Target, a glutathione S-transferase from Corynebacterium: MTIYHIARVPDWTDAQREGEYRVSTSGMSLDEVGYIHASTAAQVVPTAERFYQDETVPLCVLAIDESAVQHSGTEIREESGDDGQWYPHIYGPLDPEWVITVHPGEFGTDGRFVW

Starting binder, a 94-residue minibinder: RRREALEERLARRDNPSVRRVIRALGARGGRFSAADVDAFLLRAIRRASDEELDVRLERAERFLERGEGRRKRAALFLLSHPPPRSALERRRRV

The two are predicted to dock like this:
């Protein structure tokens, strides 16, 4: 199954160079949050519009191979947000090799997120 | 009214972070309106246990002390989503 993470392009670029991605929602680090926040495909747009509207750097959406994460021994938990929906949370750093596709993502002039 | 109900529940926890978080999120000139912040917090707090709420508030306070708009969005995320189990366990040991 594929899960998705909204990333700041500079953070993703650094991670590919360094071999490890340790960023969670809105630029907070994995250590600050305790997990990397991810979502289903349907949850990407609402998440971006709620927490990323004011980002000044380019964004992308990482399509992550859930099986690859779990086979590494990294725990994924589905946990409930304040909207009553369940979100996959990755309890450890992300290996860039677990990312299947990197989608460009951006806010249009109307404030809606397209990816 | 919603703010009064929220403050009453949070005062029972005797947690000094409560006033700091509410003040910082409700400050004029922030990117979010006070009404939007109140609705968001009330919804988030209604779904959390008292122990989980203490953890969320304490973690969010760190980001709000700087007063930057990005920090407010980060704090709202921490308030709206569960803390990791390790944070709850760490607090229980104190």
């Amino acid at each position: 199954m594929t899960i998705y993470h909204i990333a700041r392009v500079p953070d993703w670029t650094d991670a590919q160079r360094e071999g490890e991605y340790r960023v969670s929602t809105s630029g907070m680090s994995l250590d600050e949050v305790g997990y990397i926040h991810a979502s289903t495909a349907a949850q990407v747009v609402p998440t971006a519009e709620r927490f990323y509207q004011d980002e000044t750097v380019p964004l992308c959406v990482l399509a992550i191979d859930e099986s690859a994460v779990q086979h590494s021994g990294t725990e994924i938990r589905e946990e409930s947000g304040d909207d009553g929906q369940w979100y996959p949370h990755i309890y450890g750093p992300l290996d860039p090799e677990w990312v299947i596709t990197v989608h460009p993502g951006e806010f249009g002039t109307d404030g809606r997120f397209v990816w | 009214r919603r703010r009064e109900a929220l403050e009453e529940r949070l005062a029972r926890r005797d947690n000094p972070s409560v006033r700091r978080v509410i003040r910082a999120l409700g400050a004029r000139g922030g990117r979010f309106s006070a009404a939007d912040v109140d609705a968001f917090l009330l919804r988030a707090i209604r779904r959390a246990s008292d122990e989980e709420l203490d953890v969320r508030l304490e973690r969010a306070e760190r980001f709000l002390e700087r007063g930057e708009g990005r920090r407010k969005r980060a704090a709202l995320f921490l308030l709206s989503h569960p803390p990791p189990r390790s944070a709850l366990e760490r607090r229980r040991r104190v």

The site on the target combines hydrophobic and aromatic residues (M28, Y35, H37, F51, Y87) with acidic ones (E32, D54, E55, D82) and a few arginines, including R50. Nothing here is measured: all structures and effects on binding are model predictions. Each variant carries substitutions in the binder and is compared with the parent sequence, the best design up to that point.

## Variant 1

The starting binder has no reliable docked position, so its contacts are unknown. Would R31K/F40L/P84F, altering two loops and helix 3, bind better or worse?

Result: Worse, by prediction. The variant also lacks a dependable pose, so no contacts explain the decline.

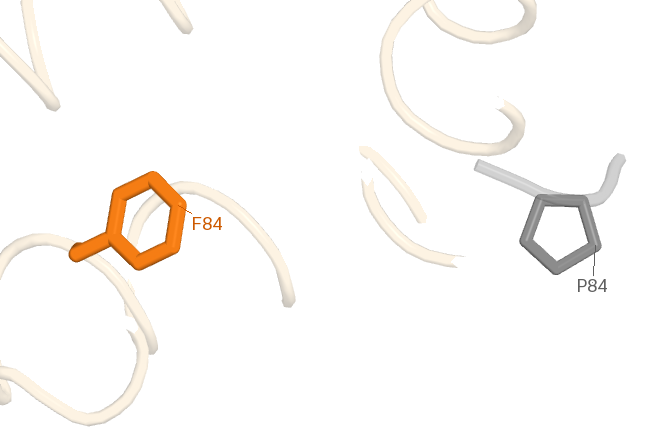
P84F, with binders superimposed and no target residue in range; close-ups show old side chains gray, new ones orange and target residues blue. In every panel, a dashed line is a polar contact in that particular model; only those that persist from model to model count as bonds in the text.

## Variant 2

R43Q/R73H/A74T/F77W changes one position in helix 3 and three in helix 5 of the same parent. What is the verdict?

Result: Predicted to be detrimental. Docking stays uncertain, and no single substitution can be blamed.

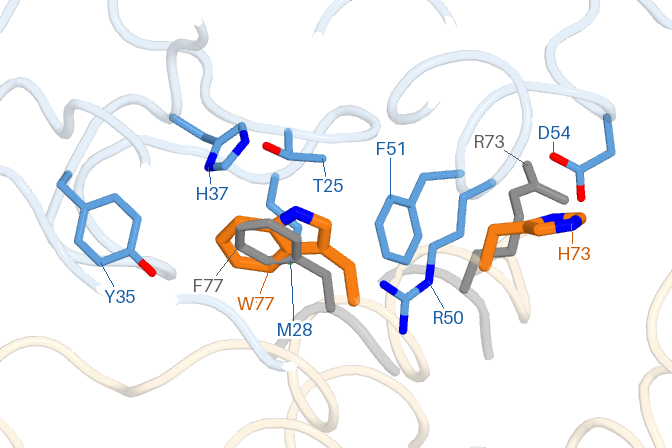
F77W and R73H near target T25, M28, F51 and D54.

## Variant 3

F40V/H81F shrinks a helix 3 side chain and makes a loop residue more hydrophobic. Which binds more strongly, variant or starting binder?

Result: The variant appears stronger in the model, now docks convincingly, and becomes the parent. Binder F81 rests against target H37, F51, G81 and Y87, while V40 grazes target R50 and D82. A phenyl ring plausibly suits this aromatic patch, and valine may relieve crowding, but the effects are not separated.

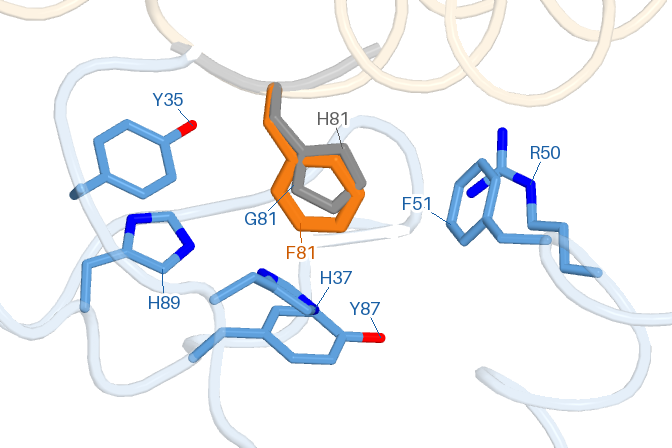
H81F among target H37, F51, G81 and Y87.

## Variant 4

Binder R31 forms a salt bridge with target D54, S80 hydrogen-bonds to target R50 and D82, and F81 occupies the aromatic patch. Would R31G/S80A/F81H bind better or worse?

Result: Neither; the prediction is about the same, and the parent stays. The salt bridge and serine's side-chain bonds disappear. Binder H81 keeps target F51, G81 and Y87 but loses H37, and binder P82 gains target H89. Histidine's ring seems acceptable here, although gains and losses could be cancelling.

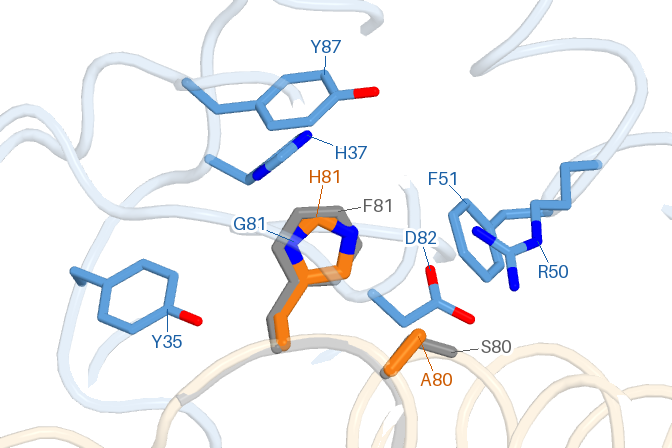
F81H and S80A near target R50, F51, D82 and Y87.

## Variant 5

Binder D36, in helix 3, has no lasting target contact; S80, in helix 5, bonds to target R50 and D82. What is the verdict on D36E/S80A?

Result: Predicted to be beneficial, and both are kept. Binder A80 retains the packing and backbone-to-backbone hydrogen bond with target D82, suggesting that the hydroxyl is dispensable. E36 stays off the interface, and the contacts leave the gain unexplained.

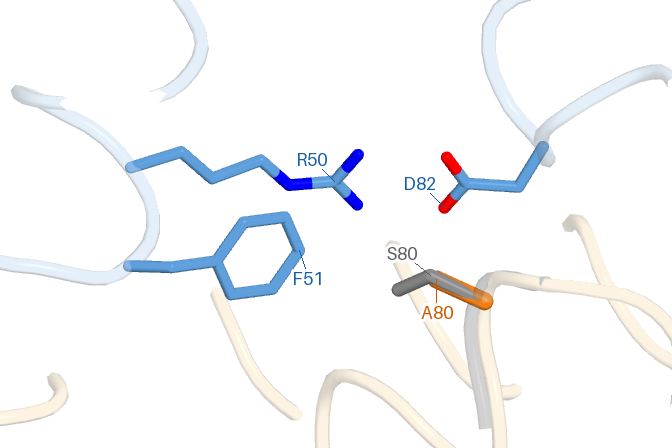
S80A beside target R50, F51 and D82.

## Variant 6

Binder R73 lies against target F51 and pairs with D54. Binder L76 brushes target F51, and P82 touches target E79 while its backbone bonds to Y35. Which binds more strongly, R73Y/L76F/P82L or the parent?

Result: The parent, by a wide predicted margin. The variant no longer docks reliably. Losing the charge pair, crowding target F51 or loosening the proline loop could each contribute.

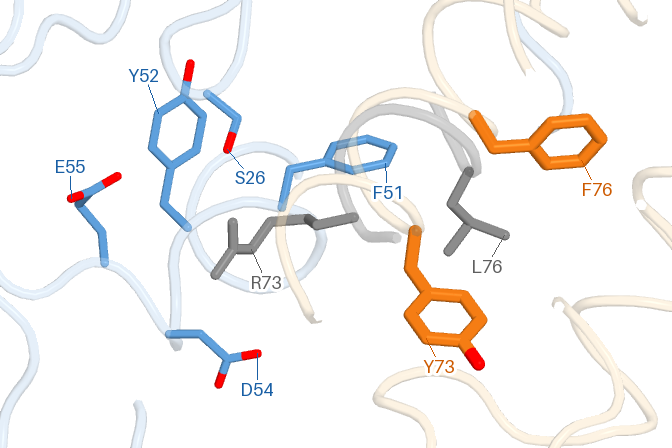
R73Y and L76F near target F51, Y52, D54 and E55.

## Variant 7

Binder F77 nestles among target T25, M28, Y35, H37 and F51. Binder L78 touches target M28, and P82 meets target Y35 and E79. Would F77I/L78F/P82Y bind better or worse?

Result: Far worse, by prediction, with no trustworthy pose. Isoleucine probably cannot fill the space of the flat ring, though the other two substitutions may share responsibility.

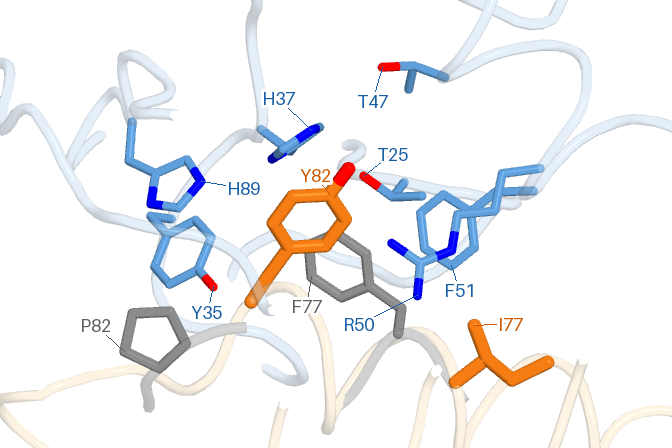
F77I and P82Y, superimposed on the parent's pose, near target T25, Y35, H37 and F51.

## Variant 8

Binder F32 sits in a loop and makes no persistent target contact. What is the verdict on F32L?

Result: Predicted to be beneficial, and it is carried forward. Leucine makes no persistent contact either, so the benefit may come through the binder's own packing.

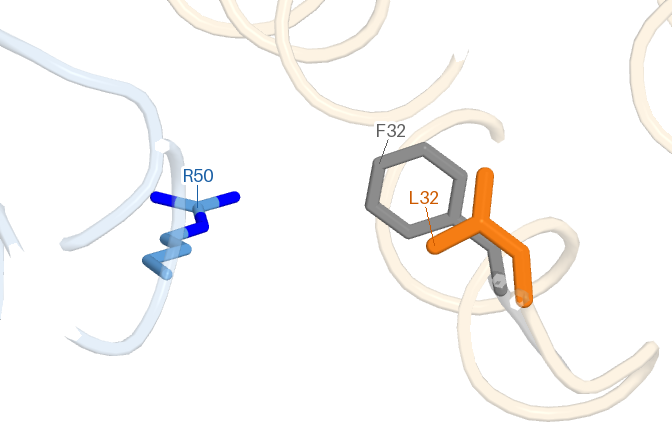
F32L near target R50.

## Variant 9

Three binder loop residues change: R31 pairs with target D54, F81 fills the aromatic patch, and P84 rests on target G34. Which binds more strongly, R31F/F81Q/P84E or the parent?

Result: The parent is predicted to be much stronger, and the variant's placement becomes uncertain. Since variant 4 tolerates losing R31, suspicion falls on removing the ring at 81 or the proline at 84, though F31 could also interfere.

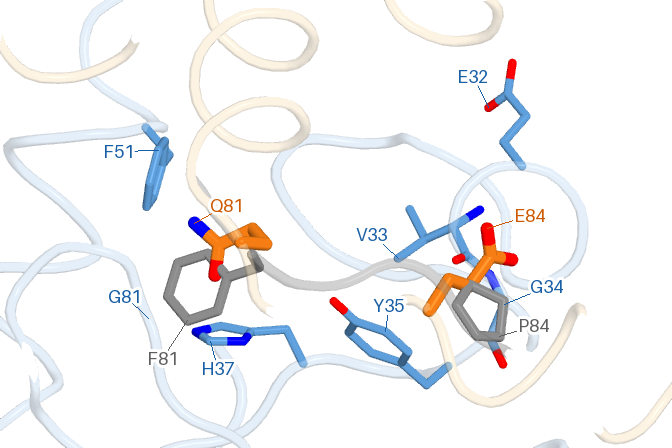
F81Q and P84E, superimposed on the parent's pose, near target G34, H37, F51 and G81.

## Variant 10

Binder R43 pairs with target D82, close to the like-charged R50. Binder R73 engages target D54, F51 and the R50 backbone, and A74 touches target M28. Would R43E/R73H/A74E bind better or worse?

Result: Worse, by prediction. Both salt bridges and the bond to the R50 backbone vanish, as does the pairing of binder R66 with target E32. Binder E74 reaches target S26 but approaches E55. Making the binder more negative probably suits this acidic surface poorly.

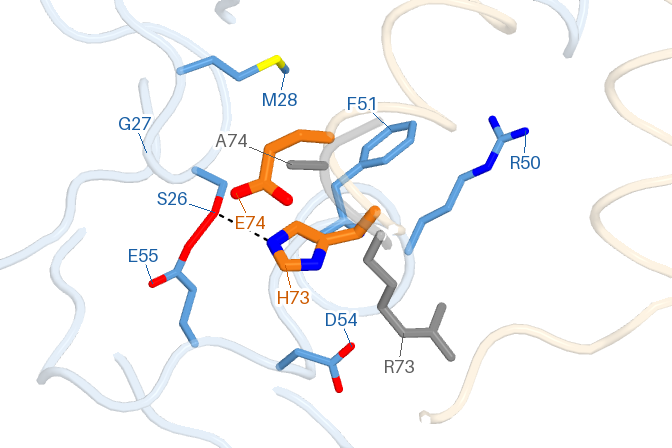
R73H and A74E near target S26, M28, D54 and E55.

## Variant 11

In binder helix 4, F63 lies on target M28 and E32, and R66 pairs with E32. In helix 5, A74 touches target M28 and L76 skims F51. What is the verdict on F63Y/R66K/A74L/L76A?

Result: Predicted to be strongly detrimental. Binder K66 loses the salt bridge, yet Y63 hydrogen-bonds to target E32, L74 adds target S26, and binder R70 gains target S26 and E55. Crowding at 74 is conceivable, but the contacts do not explain so large a drop.

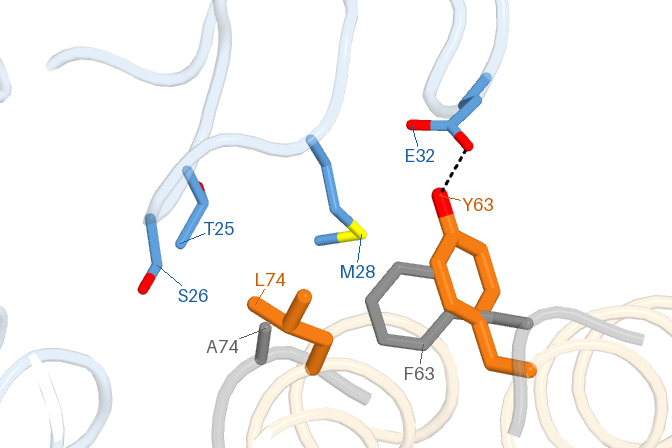
A74L and F63Y near target T25, S26, M28 and E32.

## Variant 12

Neither binder A27, in helix 2, nor loop residue L32 holds a target contact. Which binds more strongly, A27G/L32V or the parent?

Result: Neither; they look equivalent in the model, and the parent stays. Both smaller replacements remain off the interface.

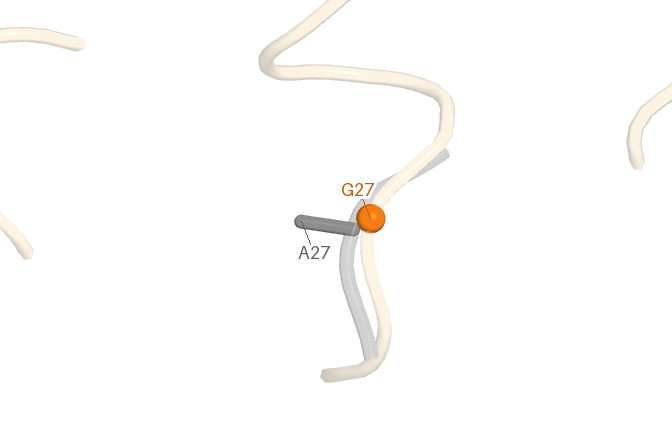
A27G, with no target residue in range.

## Variant 13

Binder F63 touches target M28 and E32, whereas S17 in helix 2 and G67 in helix 4 have no stable target partners. Would S17R/F63S/G67T bind better or worse?

Result: Better, by prediction, giving a new parent. None of the new residues steadily contacts the target, so the ring at 63 appears dispensable. Replacing glycine might firm up helix 4, but the contacts offer no explanation.

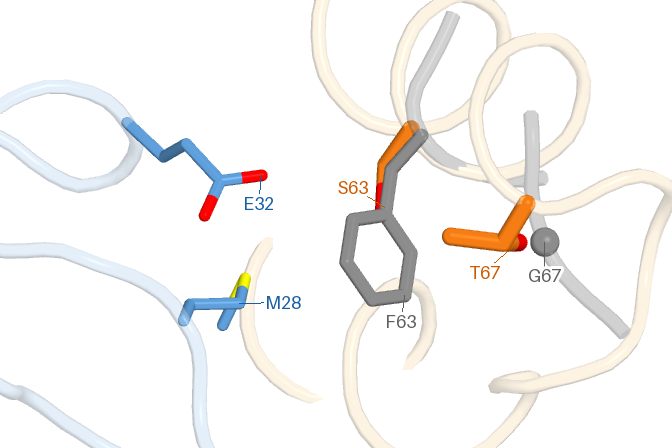
F63S and G67T near target M28 and E32.

## Variant 14

Binder G26, D38 and K72 lie in helices 2, 3 and 5, and V94 ends the chain, all without lasting target contacts. What is the verdict on G26A/D38I/K72P/V94Q?

Result: Predicted to be beneficial, and all four are kept. No direct contacts appear. Alanine may stabilize helix 2 and proline may suit the start of helix 5, but neither is tested alone.

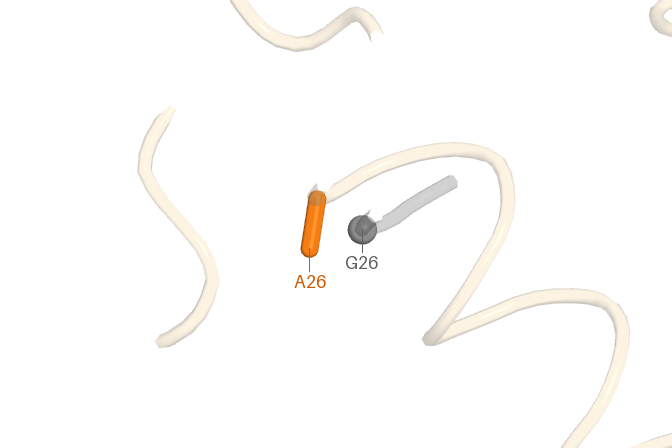
G26A, with no target residue in range.

## Variant 15

Binder loop residue E68 has no regular target partner. Which binds more strongly, E68G or the parent?

Result: Their predicted binding is about equal, and the parent stays. Glycine also makes no contact, suggesting that this side chain matters little.

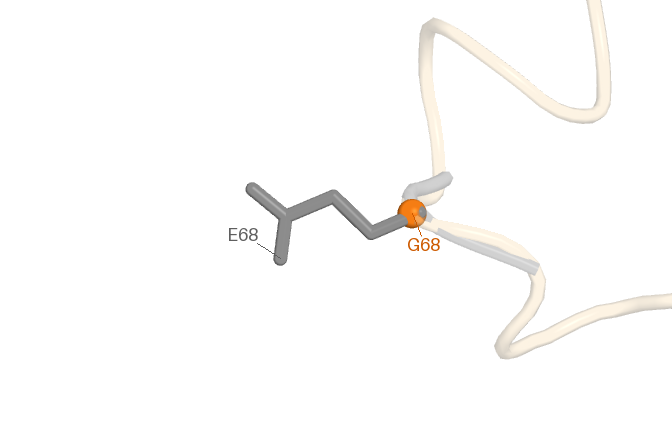
E68G, with no target residue in range.

## Variant 16

Binder N15, in a loop, and A44, in helix 3, do not steadily touch the target. Would N15S/A44V bind better or worse?

Result: Neither; the prediction is essentially unchanged, so the parent stays. Binder V44 brushes target D82 and V40 now presses against it, but nonpolar contact with an aspartate probably adds little.

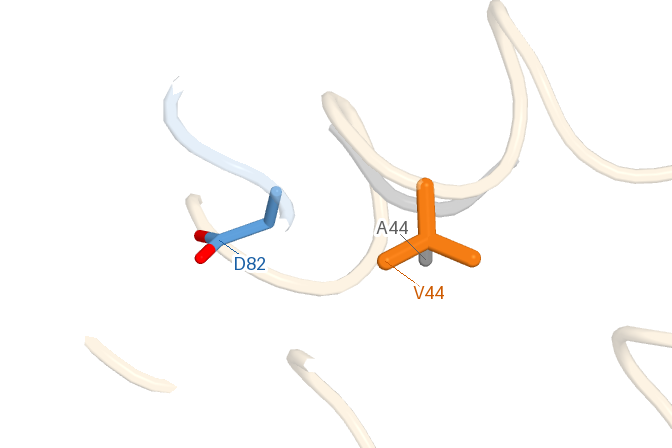
A44V beside target D82.

## What the target favors

The best design is variant 14, which docks confidently and is predicted to bind far better than the start.

Its sequence: RRREALEERLARRDNPRVRRVIRALAARGGRLSAAEVIAVLLRAIRRASDEELDVRLERAERSLERTEGRRPRAALFLLAFPPPRSALERRRRQ

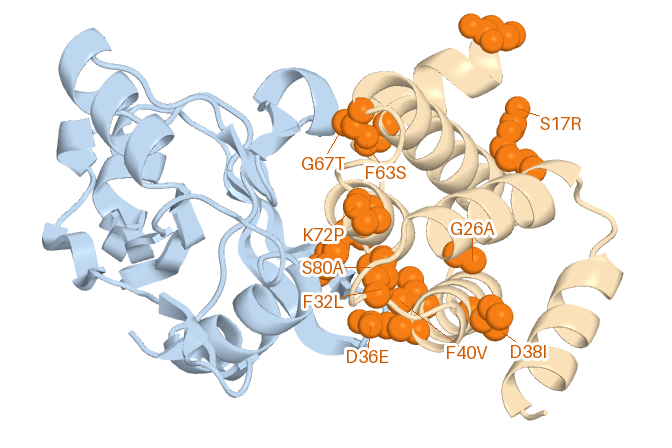
The final complex, with the target pale blue, the binder pale orange and changed side chains as orange spheres.

The predictions favor a hydrophobic center built on binder helix 5 and the following loop. Binder F77 sits among target T25, M28, Y35, H37 and F51, and position 81 suits a ring, phenylalanine or possibly histidine, against target F51 and Y87. Binder A74 and L78 cover target M28, and L76 meets target F51. Alanine suffices at 80, whose backbone bonds to target D82, while prolines 82 and 84 lie against target E79 and G34.

Around this center, the model favors arginines facing acids: binder R43 with target D82, R66 with E32, R71 with E55 and R73 with D54. Binder R47 and R59 add hydrogen bonds to the target backbone.

The predictions argue against acidic residues at binder 43 and 74, larger side chains at 74, removing the ring at 81, and replacing R73, F77 or those prolines. These warnings all come from combined substitutions, so individual blame is uncertain. Extra contacts alone do not ensure better predicted binding, and several gains come from positions that never steadily touch the target.